Biochemist: The target is the bacterial small ribosomal subunit protein uS10: MSSKDIRIRLKSFDHALLDRTTFEIVRLAKSAGAKIKGAISLPRRIQRFTFNKSPHVNKKSREQFEIRTHKRLVIITNPTPQTIEVLTKITLAPGVDVQIN

The starting binder is this nanobody: EVQLVESGGGLVQPGGSLTLSCAASGFTSPIGLMAWYRQAPGKKRELVAGIVRGDAAGYMDSVKGRFTISRDNAKNSVYLQMNSLRAEDTAVYYCAATPDGSDYYWYWGQGTLVTVSS

Folding the sequences together gives this model.
């Protein structure tokens, strides 16, 4: 009796959007009668690269970009049929990647 | 092209059993959530049962103990075993699924008719 939880992994480059989406899912699941093991912040992923904007190497023209992937885990520990229905009806804005186990 | 194809519907007497199957094809990502819905004449479409990739499942109260949802992740298929069927279970049954990823969109099958009548 071990796979009763629903695990929702969310990731996005946009921290504010991720938090709003996570909050919406948690709120809707609670209203459907489910119990939530919090919105757990997972380690973010940071990728950094450096390049020169000019054909000549120049410290003042150098730029560094980073891509940050923010991650959240929502665990629904007492899913109800209404919880499944909420998941089927929720509309997510583009830019949030969702994985449901 | 994404497709969901239901099968297994038909006419059955009260107390009988049917197994519904739904095969999904054309998905490029793992399917996170699969579900069965039904719609009886003059009623709203309602969730019957749902199952996530990790096998957590939920059932509407009136089918709990009689219906069992299961899935075969290797075949991208979902099944509904329906036992102890009643006249009130008569409906068109629909398969629904959503893939993982930023393409969070629900796909629906065409439906399969289940008639419980004596």
């Amino acid at each position: 009796m071990s796979s009763k939880d629903i695990r929702i992994r969310l990731k996005s480059f946009d921290h504010a959007l991720l938090d709003r989406t996570t909050f919406e899912i948690v709120r809707l699941a609670k209203s459907a009668g489910a119990k939530i093991k919090g919105a757990i912040s997972l380690p973010r992923r940071i990728q950094r690269f450096t390049f020169n904007k000019s054909p000549h190497v120049n410290k003042k023209s150098r730029e560094q970009f980073e891509i940050r992937t923010h991650k959240r885990l929502v665990i629904i520990t007492n899913p109800t049929p209404q919880t499944i229905e909420v998941l089927t009806k929720i509309t997510l804005a583009p830019g949030v990647d969702v994985q449901i186990n | 092209e994404v497709q969901l194809v239901e099968s297994g519907g038909g006419l059955v007497q009260p107390g009988g059993s049917l197994t519904l199957s739904c095969a999904a094809s054309g998905f490029t990502s793992p399917i996170g959530l699969m579900a069965w819905y039904r719609q009886a004449p003059g009623k709203k479409r309602e969730l019957v049962a749902g199952i996530v990739r990790g096998d957590a499942a939920g059932y509407m109260d009136s089918v709990k103990g009689r219906f069992t949802i299961s899935r075969d992740n290797a075949k991208n298929s979902v099944y509904l075993q329906m036992n102890s069927l009643r006249a009130e279970d008569t409906a068109v049954y629909y398969c629904a699924a959503t893939p993982d990823g930023s393409d969070y969109y629900w796909y629906w099958g065409q439906g399969t008719l289940v008639t419980v009548s004596s």

How does it sit, numbering each chain sequentially?

Structural biologist: The structures are modeled, and all effects on binding are estimates that no experiment has tested. CDR3 follows the target's last strand, with binder Asp100 and Gly101 hydrogen bonding to its backbone, while binder Tyr104 lies against target Ile90, Leu92 and Val98. In CDR2, Val52 meets target Ile6, Ile100 and Asn101. Binder Leu33, Tyr37, Leu47 and Trp106 rest on a target helix carrying Glu85, Leu87 and Thr88.

Biochemist: Each round builds on the best design so far, the parent sequence. What does Val52Tyr do?

Structural biologist: It brings a predicted loss. The valine fits against target Ile6, Ile100 and Asn101, whereas the tyrosine variant has no reliable placement, so contacts cannot explain why. The ring is unfavorable in this background, and the parent sequence stays.

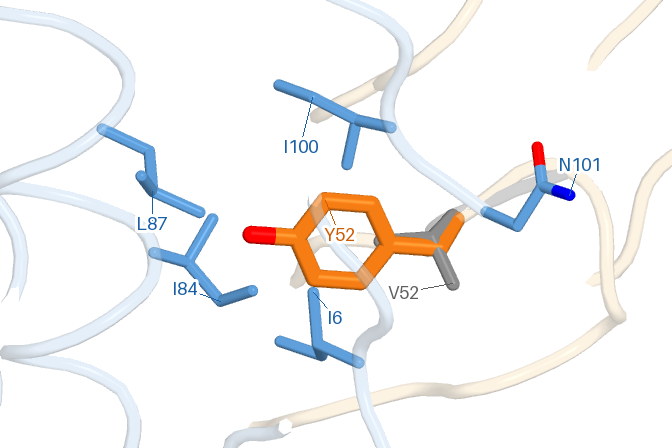
Val52Tyr overlaid on the parent's pose near target Ile6, Ile100 and Asn101, with the old side chain gray, the new one orange and target residues blue. Each close-up shows one of several predicted models, with close polar atoms joined by dashes; only those that persist from model to model count as bonds in the text.

Biochemist: What about Gly58Ala, also in CDR2?

Structural biologist: That is a large predicted gain. Glycine makes no consistent contact, while alanine rests on target Thr80 and Pro81, where the helix begins. The methyl group probably fills a small gap and may also steady the backbone. Ala58 joins the parent sequence.

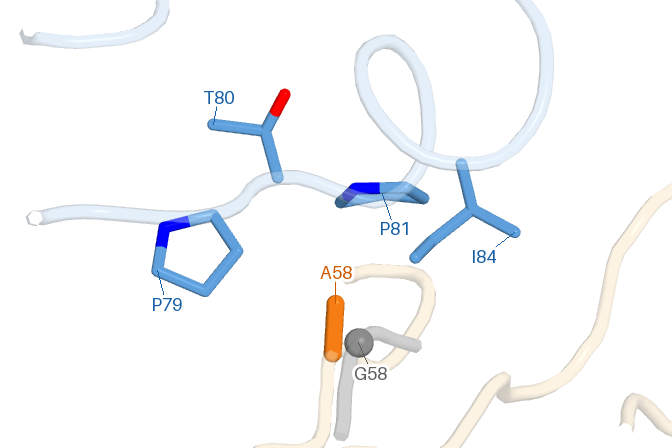
Gly58Ala beside target Pro79, Thr80, Pro81 and Ile84.

Biochemist: And Ser102Pro, in CDR3?

Structural biologist: Predicted binding is essentially unchanged. Both residues only graze target Val96 and Asp97. The loop seems to accept proline's restricted backbone without profiting from it, so serine stays.

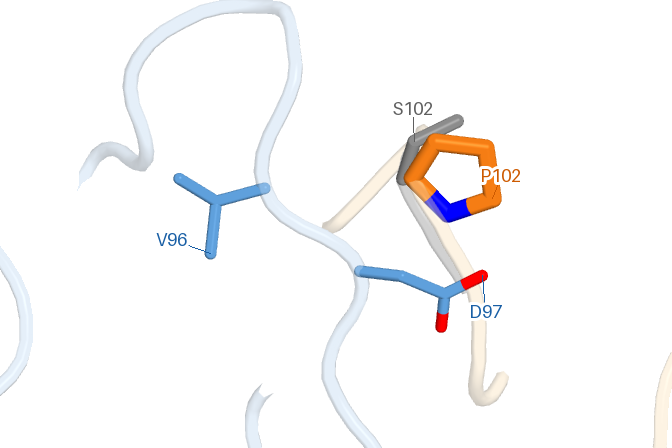
Ser102Pro near target Val96 and Asp97.

Biochemist: How do Val52Thr, Ala58Asn and Tyr104Ser fare together?

Structural biologist: They cause a large predicted loss and are dropped. The variant has no dependable pose. Each mutation puts a small polar group where the parent sequence covers nonpolar surface, including Tyr104's patch of target Leu87, Ile90, Leu92, Val98 and Ile100. Lost hydrophobic packing is plausible, but the effects cannot be separated.

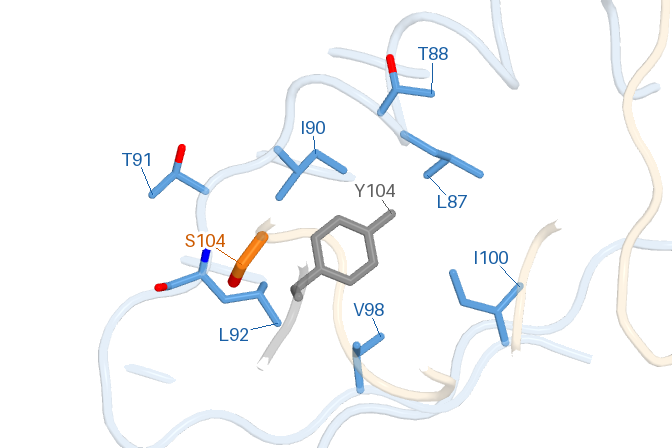
Tyr104Ser overlaid on the parent's pose among target Leu87, Ile90, Leu92 and Val98.

Biochemist: What happens with Gly101His in CDR3?

Structural biologist: The result is a predicted loss. Histidine keeps glycine's backbone hydrogen bond with target Val98 and adds packing and a hydrogen bond to target Asp97. Binder Ser102 and Trp106 gain hydrogen bonds too, but binder Leu47 leaves target Glu85. Fitting a side chain here may strain the loop or shift the binder, outweighing the added bonds. Glycine stays.

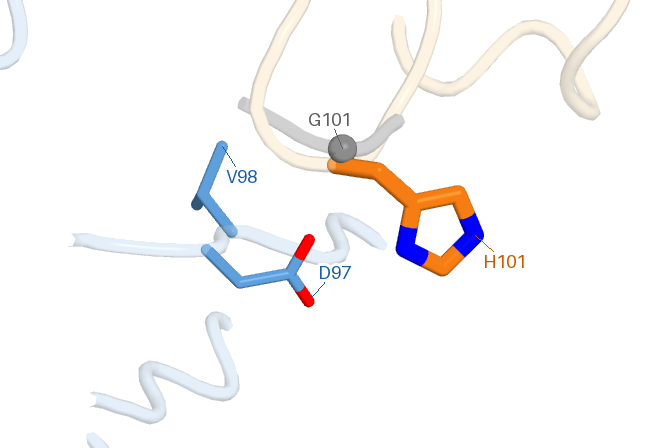
Gly101His beside target Asp97 and Val98.

Biochemist: Next are Arg53Tyr and Ala56Tyr in CDR2, with Tyr104Trp.

Structural biologist: The predicted loss is large, so none is kept. In the parent sequence, Arg53 skims the target's C-terminal end, Ala56 touches target Lys4 and Asp5, and Tyr104 hydrogen bonds to the backbone of target Leu87. The new rings may crowd these sites, and tryptophan lacks tyrosine's hydroxyl, but the variant's placement is too uncertain to tell.

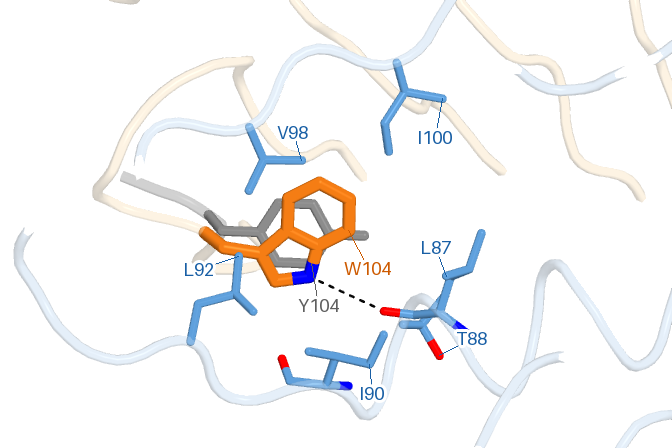
Tyr104Trp with target Leu87, Ile90, Leu92 and Val98.

Biochemist: Suppose Arg53Tyr and Tyr104Trp come with Gly101Lys instead?

Structural biologist: Again there is a large predicted loss, with no trustworthy pose, and the parent sequence stands. Lysine adds a long, charged chain where glycine pairs with target Val98. Either that or the mutations shared with the previous round could be responsible.

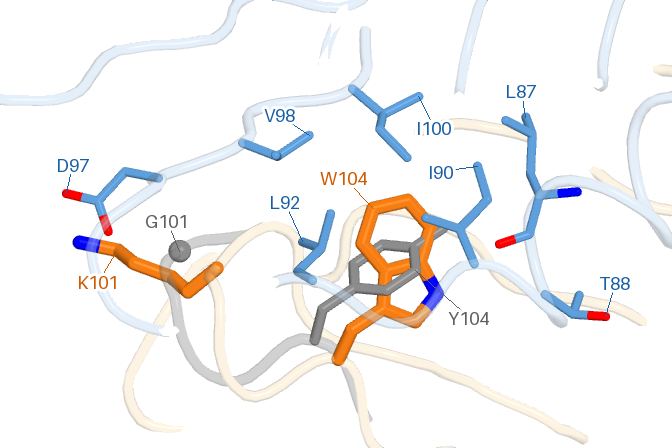
Tyr104Trp and Gly101Lys with target Leu87, Leu92, Asp97 and Val98.

Biochemist: What does Ala57Arg do in CDR2?

Structural biologist: It makes no appreciable difference to predicted binding. Arginine, like alanine, merely brushes target Pro79, so its extra length and charge probably face solvent. Alanine is retained.

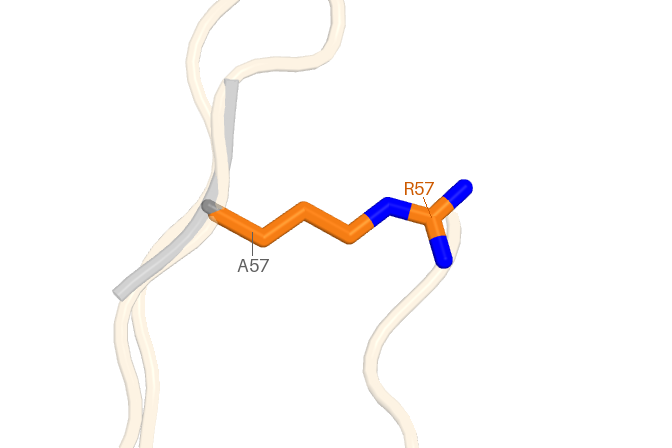
Ala57Arg, with no target residue close enough to draw.

Biochemist: And Asp100Leu, Gly101Met and Tyr104Phe, all in CDR3?

Structural biologist: A large predicted loss follows, and they are discarded. The original residues hydrogen bond to the target backbone at Ile100, Val98 and Leu87, respectively. The variant cannot be placed with confidence, but its more hydrophobic loop may disrupt that polar network.

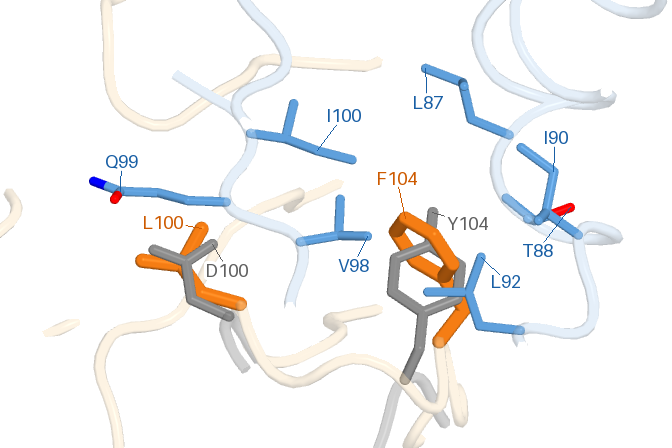
Tyr104Phe and Asp100Leu with target Leu87, Val98, Gln99 and Ile100.

Biochemist: How about Tyr59Val in CDR2, with Thr98Leu and Ser102Pro in CDR3?

Structural biologist: This round gives a predicted gain, and all three enter the parent sequence. The contacts explain little. Binder positions 59 and 102 remain marginal, Leu98 just reaches target Ile100 where threonine had no stable contact, and binder Tyr104 stops packing on that isoleucine. Since Ser102Pro alone is neutral, the benefit presumably involves the other mutations, perhaps through loop shape.

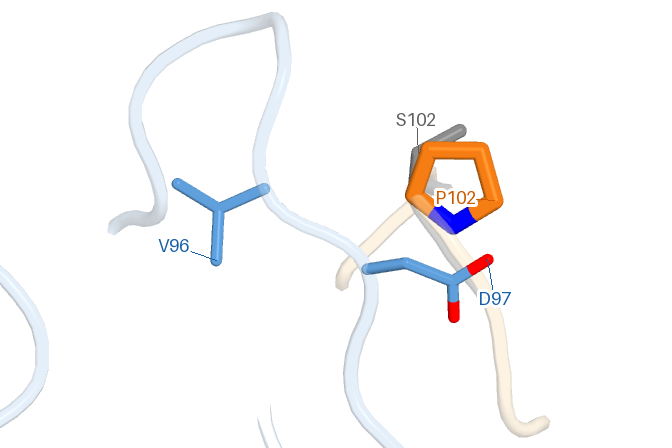
Ser102Pro alongside target Val96 and Asp97.

Biochemist: What about Tyr104Ala by itself?

Structural biologist: It leads to a predicted loss, so tyrosine stays. Alanine only grazes target Leu92, giving up the hydrogen bond to target Leu87 and the surrounding hydrophobic packing. Binder Leu33, Leu47 and Ala58 also lose contacts with target Ile84, Pro81 and Thr80, respectively, suggesting that the tyrosine helps seat the whole nanobody.

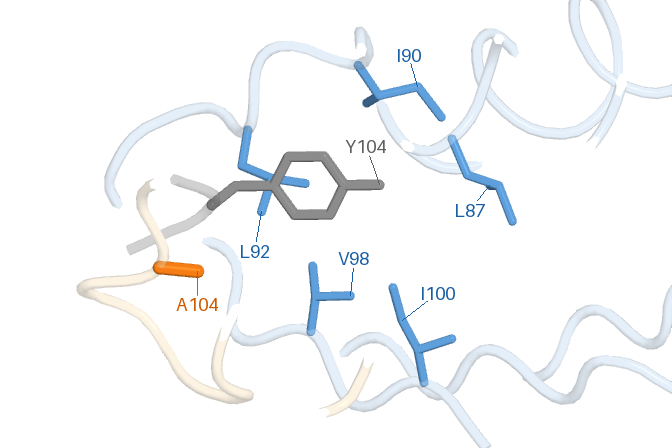
Tyr104Ala among target Leu87, Ile90, Leu92 and Val98.

Biochemist: What comes of Val52Tyr, Gly54Ser and Asp100Trp?

Structural biologist: Together they yield a predicted gain and form the new parent sequence. Tyr52 keeps valine's partners and also reaches target Ile84. Ser54, in CDR2, hydrogen bonds to the backbone of target Asn101, which glycine hardly touched. Trp100 preserves aspartate's packing on target Gln99 and a hydrogen bond to the backbone of target Ile100. Framework Tyr37 and Met60 engage target Thr88 and Pro81, though some packing by binder Ala56, Ala58 and Tyr104 goes.

Val52Tyr alone is unfavorable in the starting design, so its effect appears to depend on the surrounding sequence. No single mutation can take the credit.

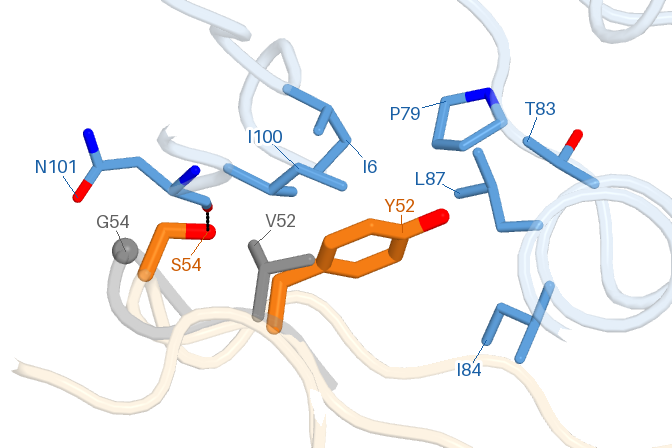
Val52Tyr and Gly54Ser with target Ile6, Ile84, Ile100 and Asn101.

Biochemist: Then Tyr52Phe, Trp100Ser and Tyr104Phe?

Structural biologist: That set shows a large predicted loss and is not kept. Both phenylalanines still find hydrophobic partners, and Ser100 retains tryptophan's contacts with a much smaller side chain. However, Phe104 cannot hydrogen bond to target Leu87, binder Tyr37 leaves target Thr88, and Ser54 loses a bond to target Asn101. The missing hydroxyls, the reduced bulk at binder position 100, or both may matter.

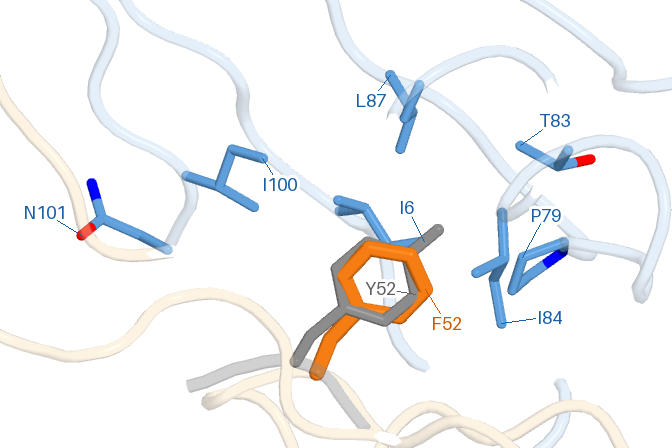
Tyr52Phe among target Ile6, Pro79, Ile84, Leu87 and Ile100.

Biochemist: And Tyr52Ile, Ser54Gly and Trp100Asp?

Structural biologist: Here too the predicted loss is large, leaving the parent sequence in place. Isoleucine no longer reaches target Ile84, and glycine gives up the bonds to target Asn101, although aspartate keeps tryptophan's partners. Binder Gly101 and Pro102 also lose hydrogen bonds to target Asp97 and Gly95, so both loops seem to loosen.

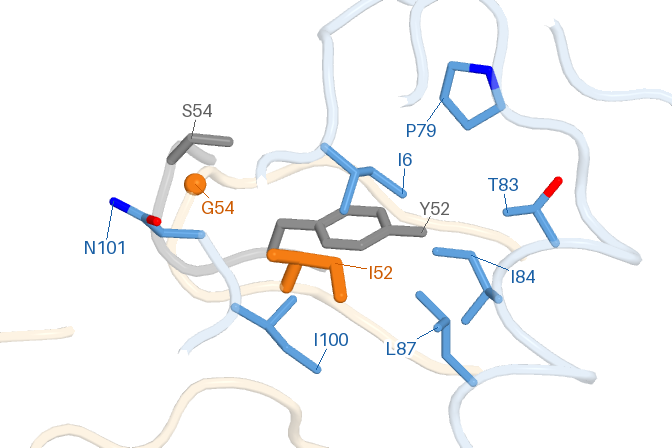
Tyr52Ile and Ser54Gly with target Ile6, Ile84, Ile100 and Asn101.

Biochemist: What about Gly32Asn in CDR1, with Tyr52Arg and Pro102Leu?

Structural biologist: They produce a large predicted loss and are set aside. No clear pose emerges. Arginine would bring charge among the target isoleucines that Tyr52 covers, asparagine adds bulk near the target's C terminus, and leucine may relax the backbone where Pro102 bonds with target Gly95. Any of these could contribute.

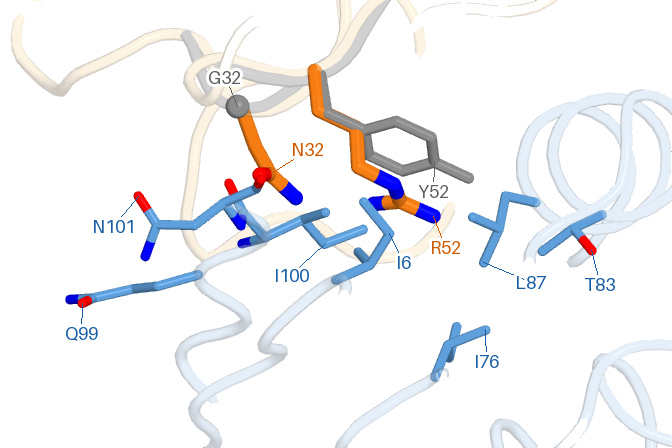
Tyr52Arg and Gly32Asn overlaid on the parent's pose near target Ile6, Ile100 and Asn101.

Biochemist: How do Leu33Gly, Ile51Leu and Ser54Arg compare?

Structural biologist: Against the parent sequence, which stays, they give a large predicted loss. With the pose uncertain, the reasons are inferred. Glycine removes the CDR1 side chain resting on target Ile84, and arginine may not fit where serine bonds to target Asn101. Binder Ile51 scarcely meets the target but could help support CDR2.

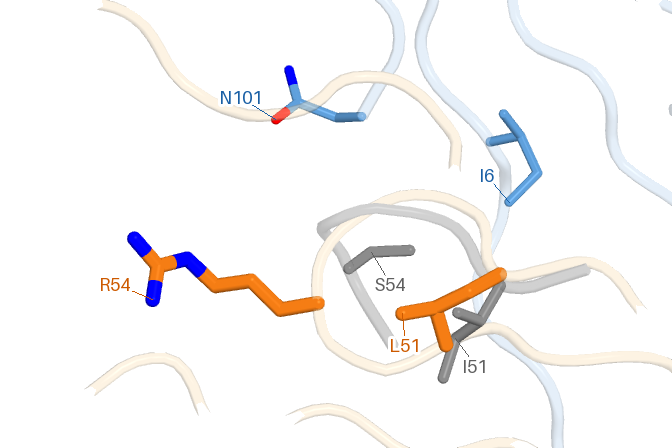
Ser54Arg and Ile51Leu overlaid on the parent's pose near target Ile6 and Asn101.

Biochemist: And Ser54Met, Val59Ser and Asp103Ile?

Structural biologist: Those amount to a predicted loss and are not carried forward. Methionine loses serine's bonds to target Asn101, Ser59 still only skims target Pro81, and Ile103 in CDR3 loses a faint touch on target Pro94. Binder Tyr52 and Arg53 gain bonds to the backbone of target Lys4 and Asp5, while Tyr52 leaves target Ile100, Leu33 leaves target Ile84, and Gly101 loses its bond to target Asp97. CDR2 seems to slide toward the target's N terminus.

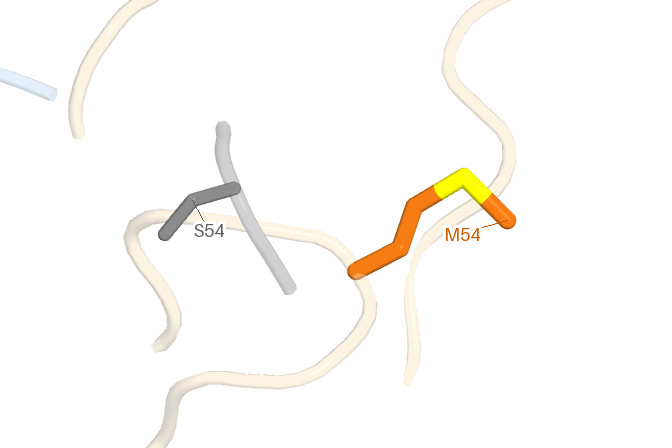
Ser54Met, with the parent overlaid on the variant's pose and no target residue close enough to draw.

Biochemist: Which design is best overall?

Structural biologist: It carries Val52Tyr, Gly54Ser, Gly58Ala, Tyr59Val, Thr98Leu, Asp100Trp and Ser102Pro, with a confidently modeled interface and a large predicted gain over the start: EVQLVESGGGLVQPGGSLTLSCAASGFTSPIGLMAWYRQAPGKKRELVAGIYRSDAAAVMDSVKGRFTISRDNAKNSVYLQMNSLRAEDTAVYYCAALPWGPDYYWYWGQGTLVTVSS

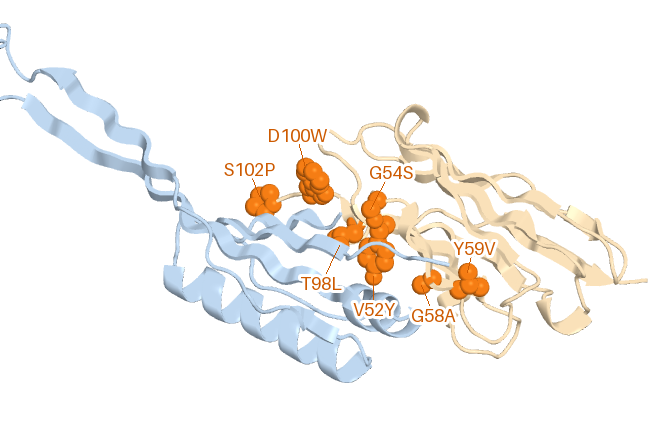
The final complex, with the target pale blue, the binder pale orange and side chains that differ from the start as orange spheres.

Biochemist: So what does this target want from a binder?

Structural biologist: The predictions favor covering its hydrophobic surface between helix and strand while hydrogen bonding to its exposed backbone. Single mutations give the clearest support for three binder residues: a small alanine at 58 against target Pro81, glycine at 101 pairing with target Val98, and tyrosine at 104, whose ring covers target Ile90, Leu92 and Val98 while its hydroxyl reaches the backbone of target Leu87.

As a group, the predictions also favor aromatic Tyr52 among the target's isoleucines, small polar Ser54 beside target Asn101, and Trp100 over target Gln99. Binder Leu33, Tyr37, Leu47 and Trp106 cover the helix, while Val59, Leu98 and Pro102 help as a set for unclear reasons.

They disfavor trimming binder Tyr104 to alanine or replacing Gly101 with something bulky. Less certainly, since the mutations come in combinations, they disfavor charge at binder position 52 and long side chains at 54. Extra hydrogen bonds alone do not ensure a predicted gain.